# Substitutions in a minibinder against a Bacteroidota response regulator

The target was a response regulator from Bacteroidota.

Target sequence: MNDNHLSVILADDDKDDCLLFKEALEELSLPTQLVTVYHGEQLMQLLNKESPLPDVLFLDLNMPRKNGFECLVEIKSSEKLKQLPVIIFSTSLEPEIVNKLHQDGAYLYIRKPNKFEQLTKLLYLALTAVAEDNSVQPSKENFVLTGNIK

Starting binder sequence: QAESEAERAARLERVFLKLALKRARRFKAGKDEDDKEKFKRFYSFIQDPEVRAKFLREYAEIEAAQ

This is the structural model for those sequences.
Amino acid sequence: MNDNHLSVILADDDKDDCLLFKEALEELSLPTQLVTVYHGEQLMQLLNKESPLPDVLFLDLNMPRKNGFECLVEIKSSEKLKQLPVIIFSTSLEPEIVNKLHQDGAYLYIRKPNKFEQLTKLLYLALTAVAEDNSVQPSKENFVLTGNIK
Amino acid sequence: QAESEAERAARLERVFLKLALKRARRFKAGKDEDDKEKFKRFYSFIQDPEVRAKFLREYAEIEAAQ
């Protein structure tokens, strides 16, 4: 039906950030279909129900009910879900947290930028990376997506 | 496509302003400890100097209203 679209899920409890994410996706020339969930239990219900899987999950860490750390572990422990590329989308960049999320199997880490143009650039780079090759987790050096071209 | 790049840019500036002011009002009302960091971040999305000036004027009114 909509097989020409990248299927994107955003899990983020801040509806204002969700609106900005949606606006940024609409700036891209890439056709996308966005579904937004607002807490971890809602996310896991959606992922367990959906067949086929979405192409990518953007996951906020600080959500009620089931936080993003818990969701990542659950996803990567599931035979059905573990191939899902999970991109962390957070306001912080604490090295210990970044390292833990890499070890737990997140595909990329994006710090929520303070400029809209940077947000659109980061989403474009993340989506094109997912679309081209998501079978291998990037190295630690390339895990945090900063907008530099590789 | 009904919206030009310039029209979309102007609309987005108004969205950023609305979000920044919404959170600034919430901060003054004591609704959420995160509201201060949120309105600062949304304000940083505003690039148009006239829109930034509008935020600053309206924020000053919010502060004065107590």
């Amino acid at each position: 039906m909509n097989d020409n679209h990248l299927s994107v899920i955003l899990a983020d409890d801040d509806k204002d950030d969700c609106l900005l994410f949606k606006e940024a996706l609409e700036e891209l020339s890439l056709p996308t279909q966005l579904v937004t969930v607002y807490h971890g239990e809602q996310l896991m219900q959606l992922l367990n129900k959906e067949s086929p899987l979405p192409d990518v999950l953007f996951l906020d860490l600080n959500m009620p009910r089931k936080n993003g750390f818990e969701c990542l572990v659950e996803i990567k422990s599931s035979e059905k879900l573990k191939q899902l590329p999970v991109i962390i989308f957070s306001t912080s960049l604490e090295p210990e947290i970044v390292n833990k999320l890499h070890q737990d199997g997140a595909y990329l880490y994006i710090r929520k930028p303070n400029k809209f143009e940077q947000l659109t650039k980061l989403l474009y780079l993340a989506l094109t990376a997912v679309a081209e090759d998501n079978s291998v987790q990037p190295s630690k050096e390339n895990f945090v997506l900063t907008g530099n071209i590789k | 496509q009904a919206e030009s790049e310039a029209e979309r840019a102007a609309r987005l500036e108004r969205v950023f302003l609305k979000l920044a002011l919404k959170r600034a009002r919430r901060f003054k009302a004591g609704k959420d400890e995160d509201d201060k960091e949120k309105f600062k971040r949304f304000y940083s999305f505003i690039q148009d100097p006239e829109v930034r000036a509008k935020f600053l004027r309206e924020y000053a009114e919010i502060e004065a209203a107590q």

All structures and binding effects described here were computed, and would need experiments to confirm them.

## Phenylalanine 42 to glutamine

In the starting design, the first incumbent, Phe42 of helix 2 rested against the target's Asp16 and Leu20. With glutamine in its place, the modelled complex seemed far more loosely bound. The mutant could not be placed reliably on the target, perhaps because a flexible, polar side chain was a poor replacement for a ring covering a leucine.

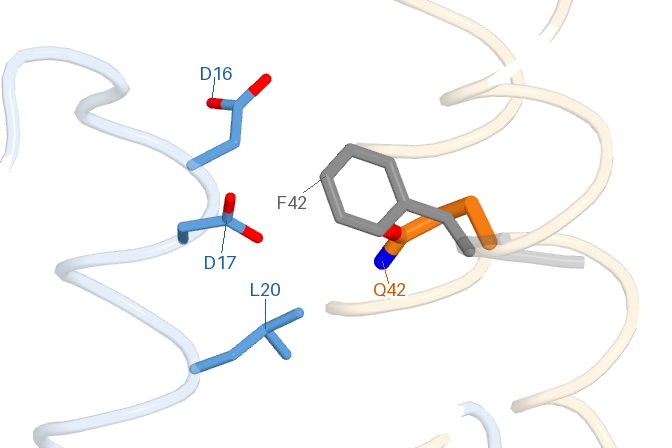
Phenylalanine 42 to glutamine, laid onto the earlier design's pose, with the old side chain in gray, the new one in orange and target Asp16, Asp17 and Leu20 in blue. Only one of the repeated predictions is pictured each time, with dashes for its possible hydrogen bonds; only those that persist from model to model count as bonds in the text.

## Phenylalanine 42 to tyrosine

The same binder phenylalanine, beside target Asp16 and Leu20, was next changed to tyrosine. The prediction was a large gain in affinity, and this mutant became the incumbent. Tyr42 kept the ring's packing and added a hydrogen bond to target Asp17. The hydroxyl, a good partner for a carboxylate, probably accounted for the gain.

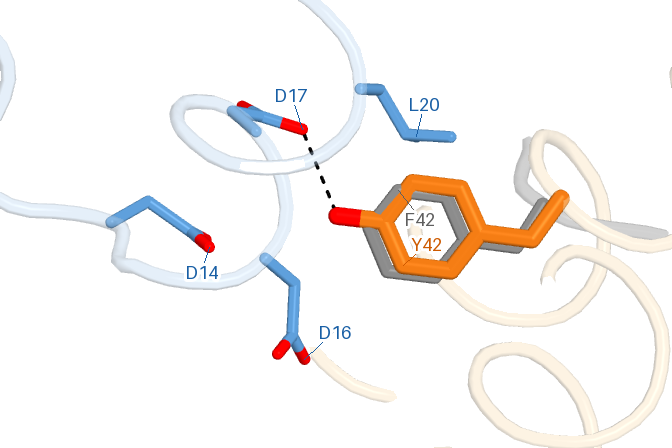
Phenylalanine 42 to tyrosine, with target Asp14, Asp16, Asp17 and Leu20.

## Leucine 12 to methionine and phenylalanine 45 to tryptophan

Leu12, in the binder's helix 1, touched target Glu23 and Phe116, while Phe45, in helix 2, lay against target Leu20, Asn114, Lys115 and Phe116. Substituting methionine and tryptophan, respectively, was predicted to make a far looser binder than the incumbent. No dependable binding arrangement emerged. The bulky tryptophan may have crowded its site, but this mutant could not separate the two substitutions.

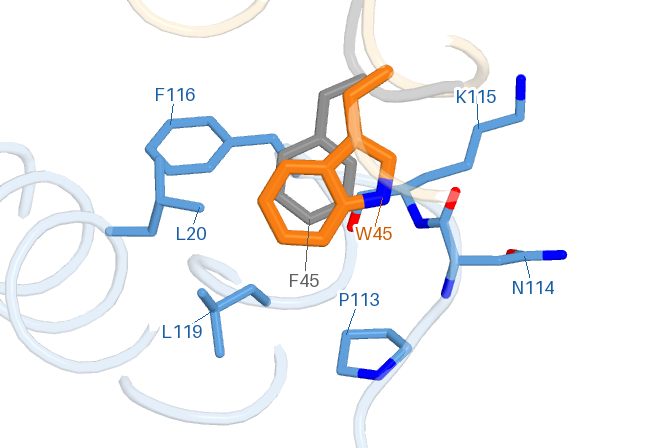
Phenylalanine 45 to tryptophan, with target Leu20, Pro113 through Phe116, and Leu119.

## Leucine 19 to proline

The binder's Leu19, in helix 1, packed against target Asp16 and Leu20. In the proline mutant, the computed hold on the target was much weaker. The bound position was left uncertain. Proline lacks the backbone amide hydrogen that a helix needs, so it probably distorted helix 1 as well as removing the leucine's packing.

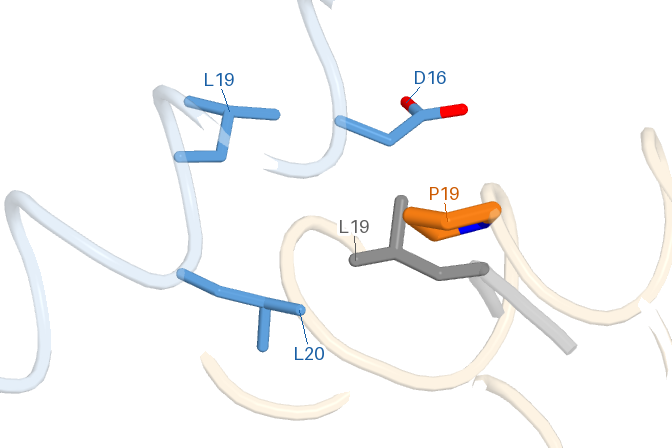
Binder leucine 19 to proline, with the target's Asp16, Leu19 and Leu20.

## Phenylalanine 45 to tyrosine

Binder Phe45 sat against target Leu20 and the stretch from Asn114 to Phe116. With tyrosine there, the modelled complex seemed far more tightly bound, and the mutant, carrying Tyr42 and Tyr45, became the incumbent.

The ring kept its neighbours and gained a hydrogen bond to the backbone of target Pro113. Elsewhere, binder Lys38 settled against target Asp14, while binder Arg41 and Ser44 lost their hydrogen bonds to the backbone of target Pro113 and Asn114. Anchoring this loop from an already packed ring apparently outweighed those losses.

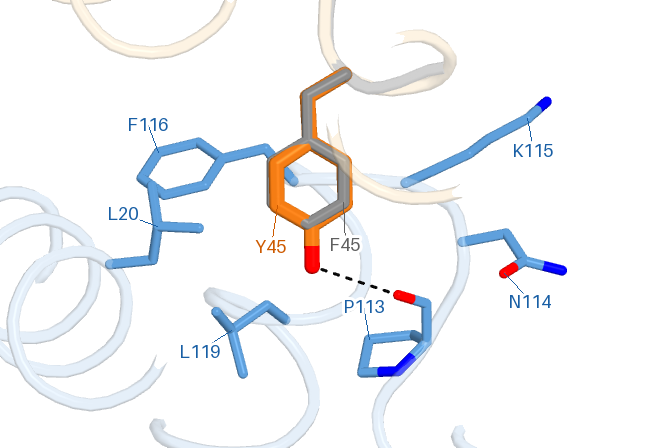
Phenylalanine 45 to tyrosine, with target Leu20, Pro113 through Phe116, and Leu119.

## Leucine 19 to phenylalanine

Binder Leu19, still against target Asp16 and Leu20, was enlarged to phenylalanine. The calculation pointed to a loss in affinity. The ring kept those contacts and reached the target's own Leu19, and binder Glu37 met target Thr91, but binder Lys38 lost its salt bridge to target Asp17. The extra bulk may have shifted the binder at the expense of that charge pairing.

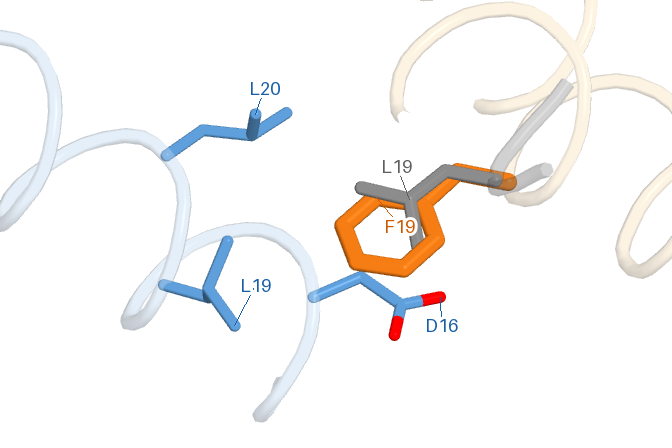
Binder leucine 19 to phenylalanine, with the target's Asp16, Leu19 and Leu20.

## Arginine 8 to phenylalanine and serine 44 to threonine

Arg8, in the binder's helix 1, formed salt bridges with target Glu23, Glu26 and Glu27 and a hydrogen bond to the Glu23 backbone. Ser44, in helix 2, only grazed target Asn114. Changing them to phenylalanine and threonine was expected to give a far looser binder.

Phe8 merely rested on target Glu27, while Thr44 hydrogen-bonded to the backbone of target Asn114. Removing a positive charge from an acidic patch was a plausible cause, although the threonine's share remained unknown.

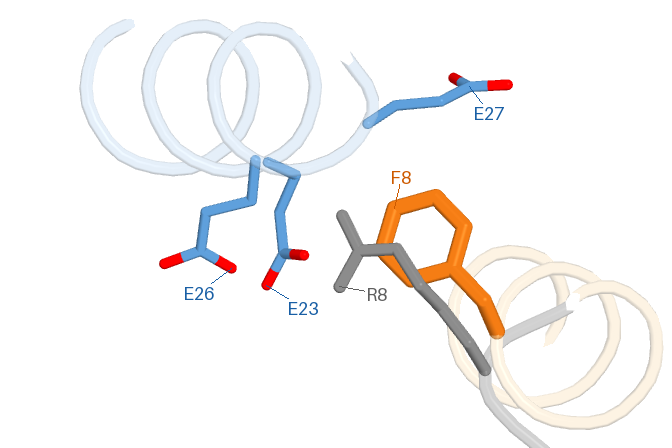
Arginine 8 to phenylalanine, with target Glu23, Glu26 and Glu27.

## Arginine 41 to tryptophan

Arg41, in the binder's helix 2, made a salt bridge with target Asp17 and lay along target Lys112. In the tryptophan mutant, the predicted hold was much weaker. Trp41 still touched Lys112 but no longer paired with Asp17, and binder Arg8 and Lys38 lost a bridge to target Glu26 and packing against target Asp14, respectively. New contacts from binder Lys22, Tyr42 and Ser44 did not compensate, suggesting that the charge at position 41 mattered.

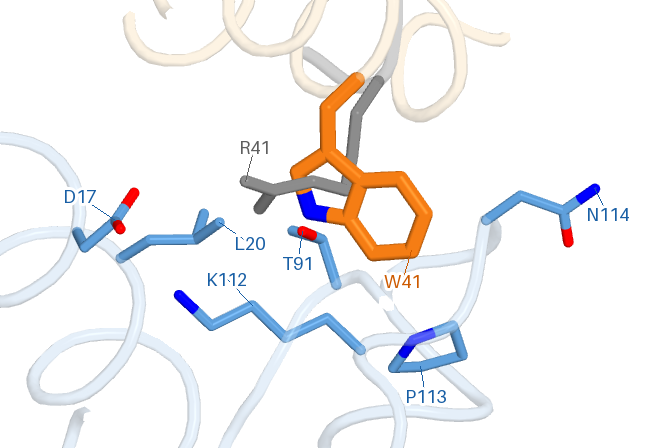
Arginine 41 to tryptophan, with target Asp17, Leu20, Thr91 and Lys112 through Asn114.

## Arginine 23 to tyrosine

The binder's Arg23, in helix 1, formed salt bridges with target Asp14 and Asp16. With tyrosine substituted, the computed complex seemed far more loosely bound. Tyr23 hydrogen-bonded to the same aspartates and packed against Asp16, while binder Lys38 lost its bridge to target Asp17 and binder Tyr42 its packing against Asp16. Neutral hydrogen bonds were probably an inadequate replacement for a positive charge in so acidic a region.

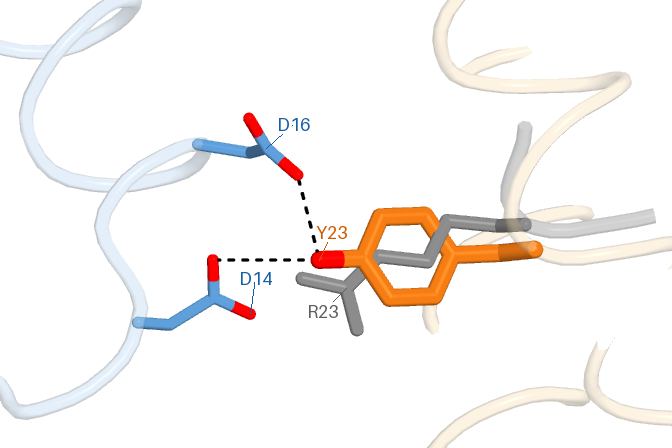
Arginine 23 to tyrosine, with target Asp14 and Asp16.

## Phenylalanine 16 to isoleucine

Binder Phe16, in helix 1, touched target Leu20 and Phe116 before it was changed to isoleucine. A loss in affinity was predicted. Ile16 reached Leu20 but not Phe116, and although binder Ser44 regained its hydrogen bond to target Asn114, the missing contact between aromatic rings probably counted for more.

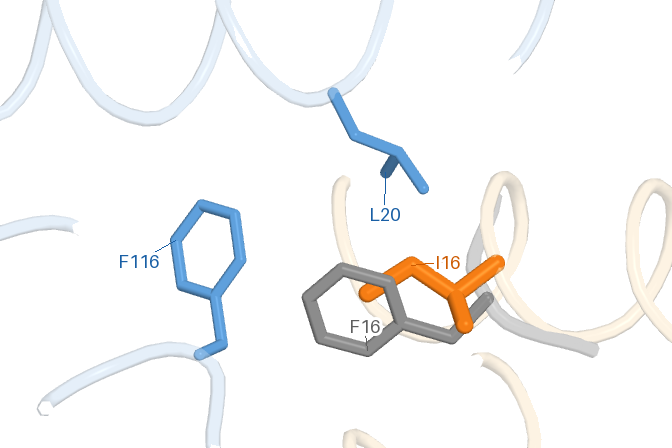
Phenylalanine 16 to isoleucine, with target Leu20 and Phe116.

## Valine 15 to tryptophan

Val15, in the binder's helix 1, only brushed the target's Leu19 and Leu20. Tryptophan here was computed to make a looser binder than the incumbent. Trp15 packed against those leucines and target Glu23, and binder Glu37 met target Thr91, but binder Arg8 lost its bridge to target Glu26. With so much packing gained, the contacts did not clearly explain the result.

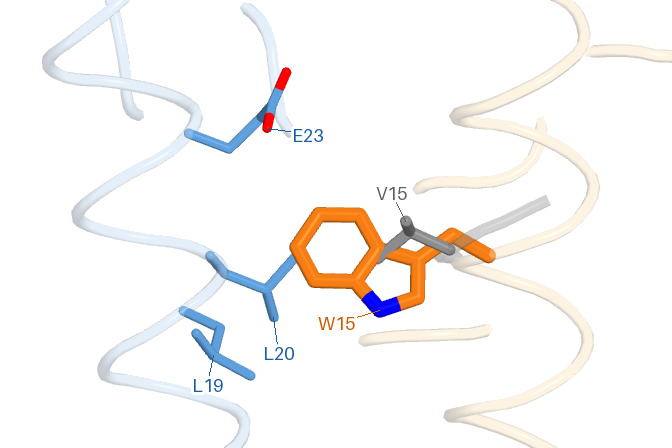
Valine 15 to tryptophan, with target Leu19, Leu20 and Glu23.

## Leucine 12 to phenylalanine

Binder Leu12 lay against target Glu23 and Phe116, one helical turn from binder Arg8. In the phenylalanine mutant, the modelled hold was much weaker. Phe12 kept these contacts and extended to target Glu27, and binder Glu37 again met target Thr91. Arg8, however, lost its salt bridges to target Glu23 and Glu26 and its hydrogen bond to the Glu23 backbone. The larger ring seemed to have displaced its charged neighbour.

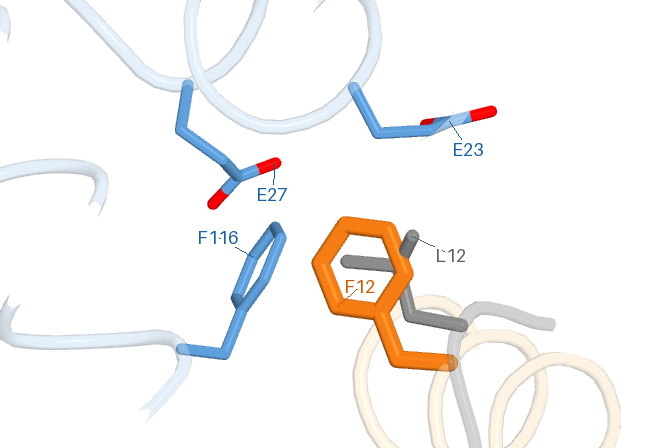
Leucine 12 to phenylalanine, with target Glu23, Glu27 and Phe116.

## Phenylalanine 16 to histidine

Binder Phe16, which spanned target Leu20 and Phe116, was this time replaced by histidine. The computed result was a loss in affinity. His16 kept Phe116 but lost Leu20, the reverse of isoleucine, while binder Glu37 picked up target Thr91. Together, the two mutants suggested that this position needed a nonpolar side chain large enough to cover Leu20 and Phe116 at once.

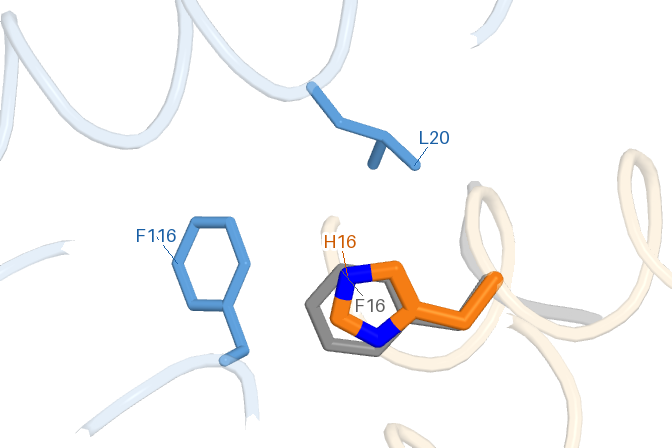
Phenylalanine 16 to histidine, with target Leu20 and Phe116.

## Arginine 23 to leucine

Binder Arg23, the salt-bridge partner of target Asp14 and Asp16, was changed to leucine. This was predicted to make a far looser binder. Leu23 scarcely reached Asp16, binder Lys38 lost its bridge to target Asp17, and binder Arg41 came away from target Lys112. As with tyrosine, the absence of a positive charge was the likely cause.

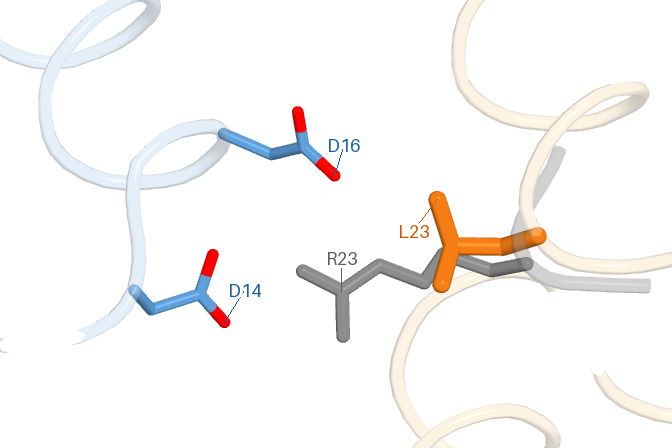
Arginine 23 to leucine, with target Asp14 and Asp16.

## Tyrosine 45 to tryptophan

Binder Tyr45 packed among target Leu20, Asn114, Lys115 and Phe116 and hydrogen-bonded to the Pro113 backbone. In the tryptophan mutant, the expected hold was much weaker. The model found no convincing placement, probably because the fused ring was too large for a site that accepted phenylalanine and tyrosine. Trp45 alone could therefore have accounted for the earlier result in combination with Met12.

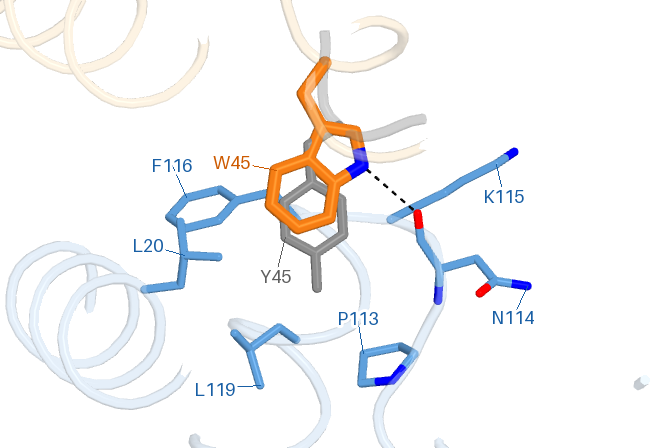
Tyrosine 45 to tryptophan, with target Leu20, Pro113 through Phe116, and Leu119.

## Leucine 12 to alanine and arginine 41 to serine

Binder Leu12 touched target Glu23 and Phe116, and binder Arg41 engaged target Asp17 and Lys112. With these shortened to alanine and serine, the modelled complex seemed far more loosely bound. Its geometry was too uncertain for contacts to be assigned. Lost packing on one helix and lost charge on the other may each have contributed.

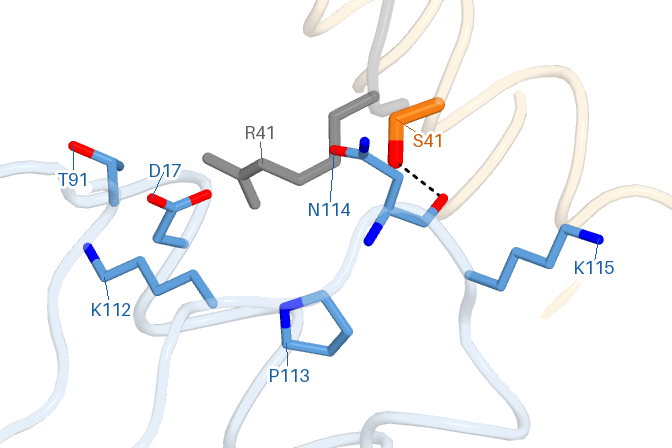
Arginine 41 to serine, with target Asp17, Thr91 and Lys112 through Lys115.

## Arginine 8 to aspartate

Binder Arg8, paired with target Glu23, Glu26 and Glu27, had its charge reversed by a substitution to aspartate. The prediction was a loss in affinity. Asp8 made no lasting contact with the target, as might be expected of a short acidic side chain facing glutamates. The penalty was milder than for Phe8 with Thr44, so the missing arginine may not have fully explained that earlier result.

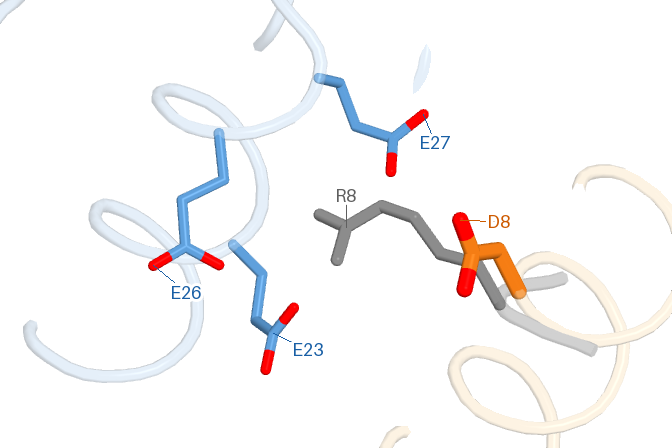
Arginine 8 to aspartate, with target Glu23, Glu26 and Glu27.

## Arginine 23 to lysine and serine 44 to glycine

Binder Arg23 bridged target Asp14 and Asp16, while binder Ser44 made only glancing contact with target Asn114. Lysine and glycine at these positions were predicted to make a tighter binder, and the mutant became the incumbent.

Lys23 preserved the salt bridges and also packed against Asp16, whereas Gly44 just skimmed target Asn114 and Lys115. Binder Lys22, Glu37 and Arg41 gained packing against target Asp16, Thr91 and Pro113, respectively, although binder Lys38 lost its bridge to target Asp17. The pair may have allowed a closer fit while retaining the charge, but neither substitution was tested alone.

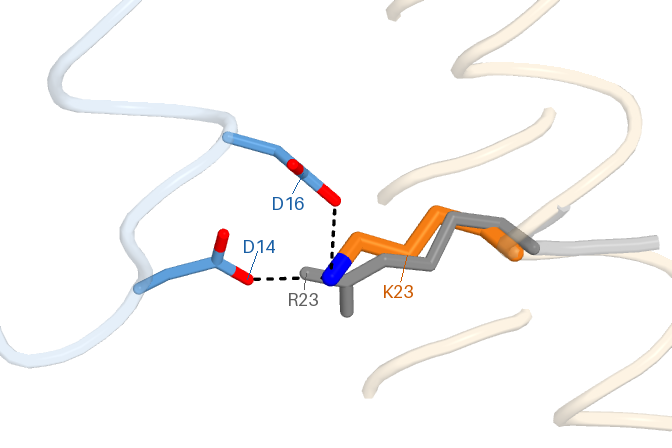
Arginine 23 to lysine, with target Asp14 and Asp16.

## The resulting design and the target's preferences

The best design overall combined arginine 23 to lysine, phenylalanine 42 to tyrosine, serine 44 to glycine and phenylalanine 45 to tyrosine. Its interface was modelled with confidence, and it was predicted to bind far more tightly than the starting design.

Final binder sequence: QAESEAERAARLERVFLKLALKKARRFKAGKDEDDKEKFKRYYGYIQDPEVRAKFLREYAEIEAAQ

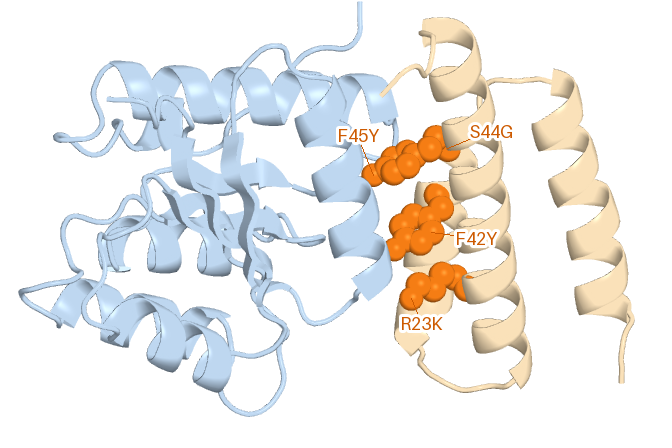
The whole final complex, with the target in pale blue, the binder in pale orange and the side chains that differ from the start as orange spheres.

The predictions favored a closely fitted nonpolar core over target Leu20 and Phe116, with leucines at binder positions 12 and 19, phenylalanine at 16, and tyrosines at 42 and 45. The tyrosines gave the clearest gains, keeping their ring packing while adding hydrogen bonds to target Asp17 and the Pro113 backbone.

Around that core, they favored positive charge: binder Arg8 against target Glu23, Glu26 and Glu27, lysine or arginine at binder position 23 against target Asp14 and Asp16, and binder Arg41 against target Asp17. Binder Arg11, Lys22 and Lys38 also formed salt bridges but were never varied.

The predictions disfavored removing the charges at binder positions 8, 23 and 41, replacing the rings at 16 and 42 with smaller side chains, and placing proline at 19. They also disfavored larger aromatic side chains at 12, 15 and 19, despite the added packing, and tryptophan at 45.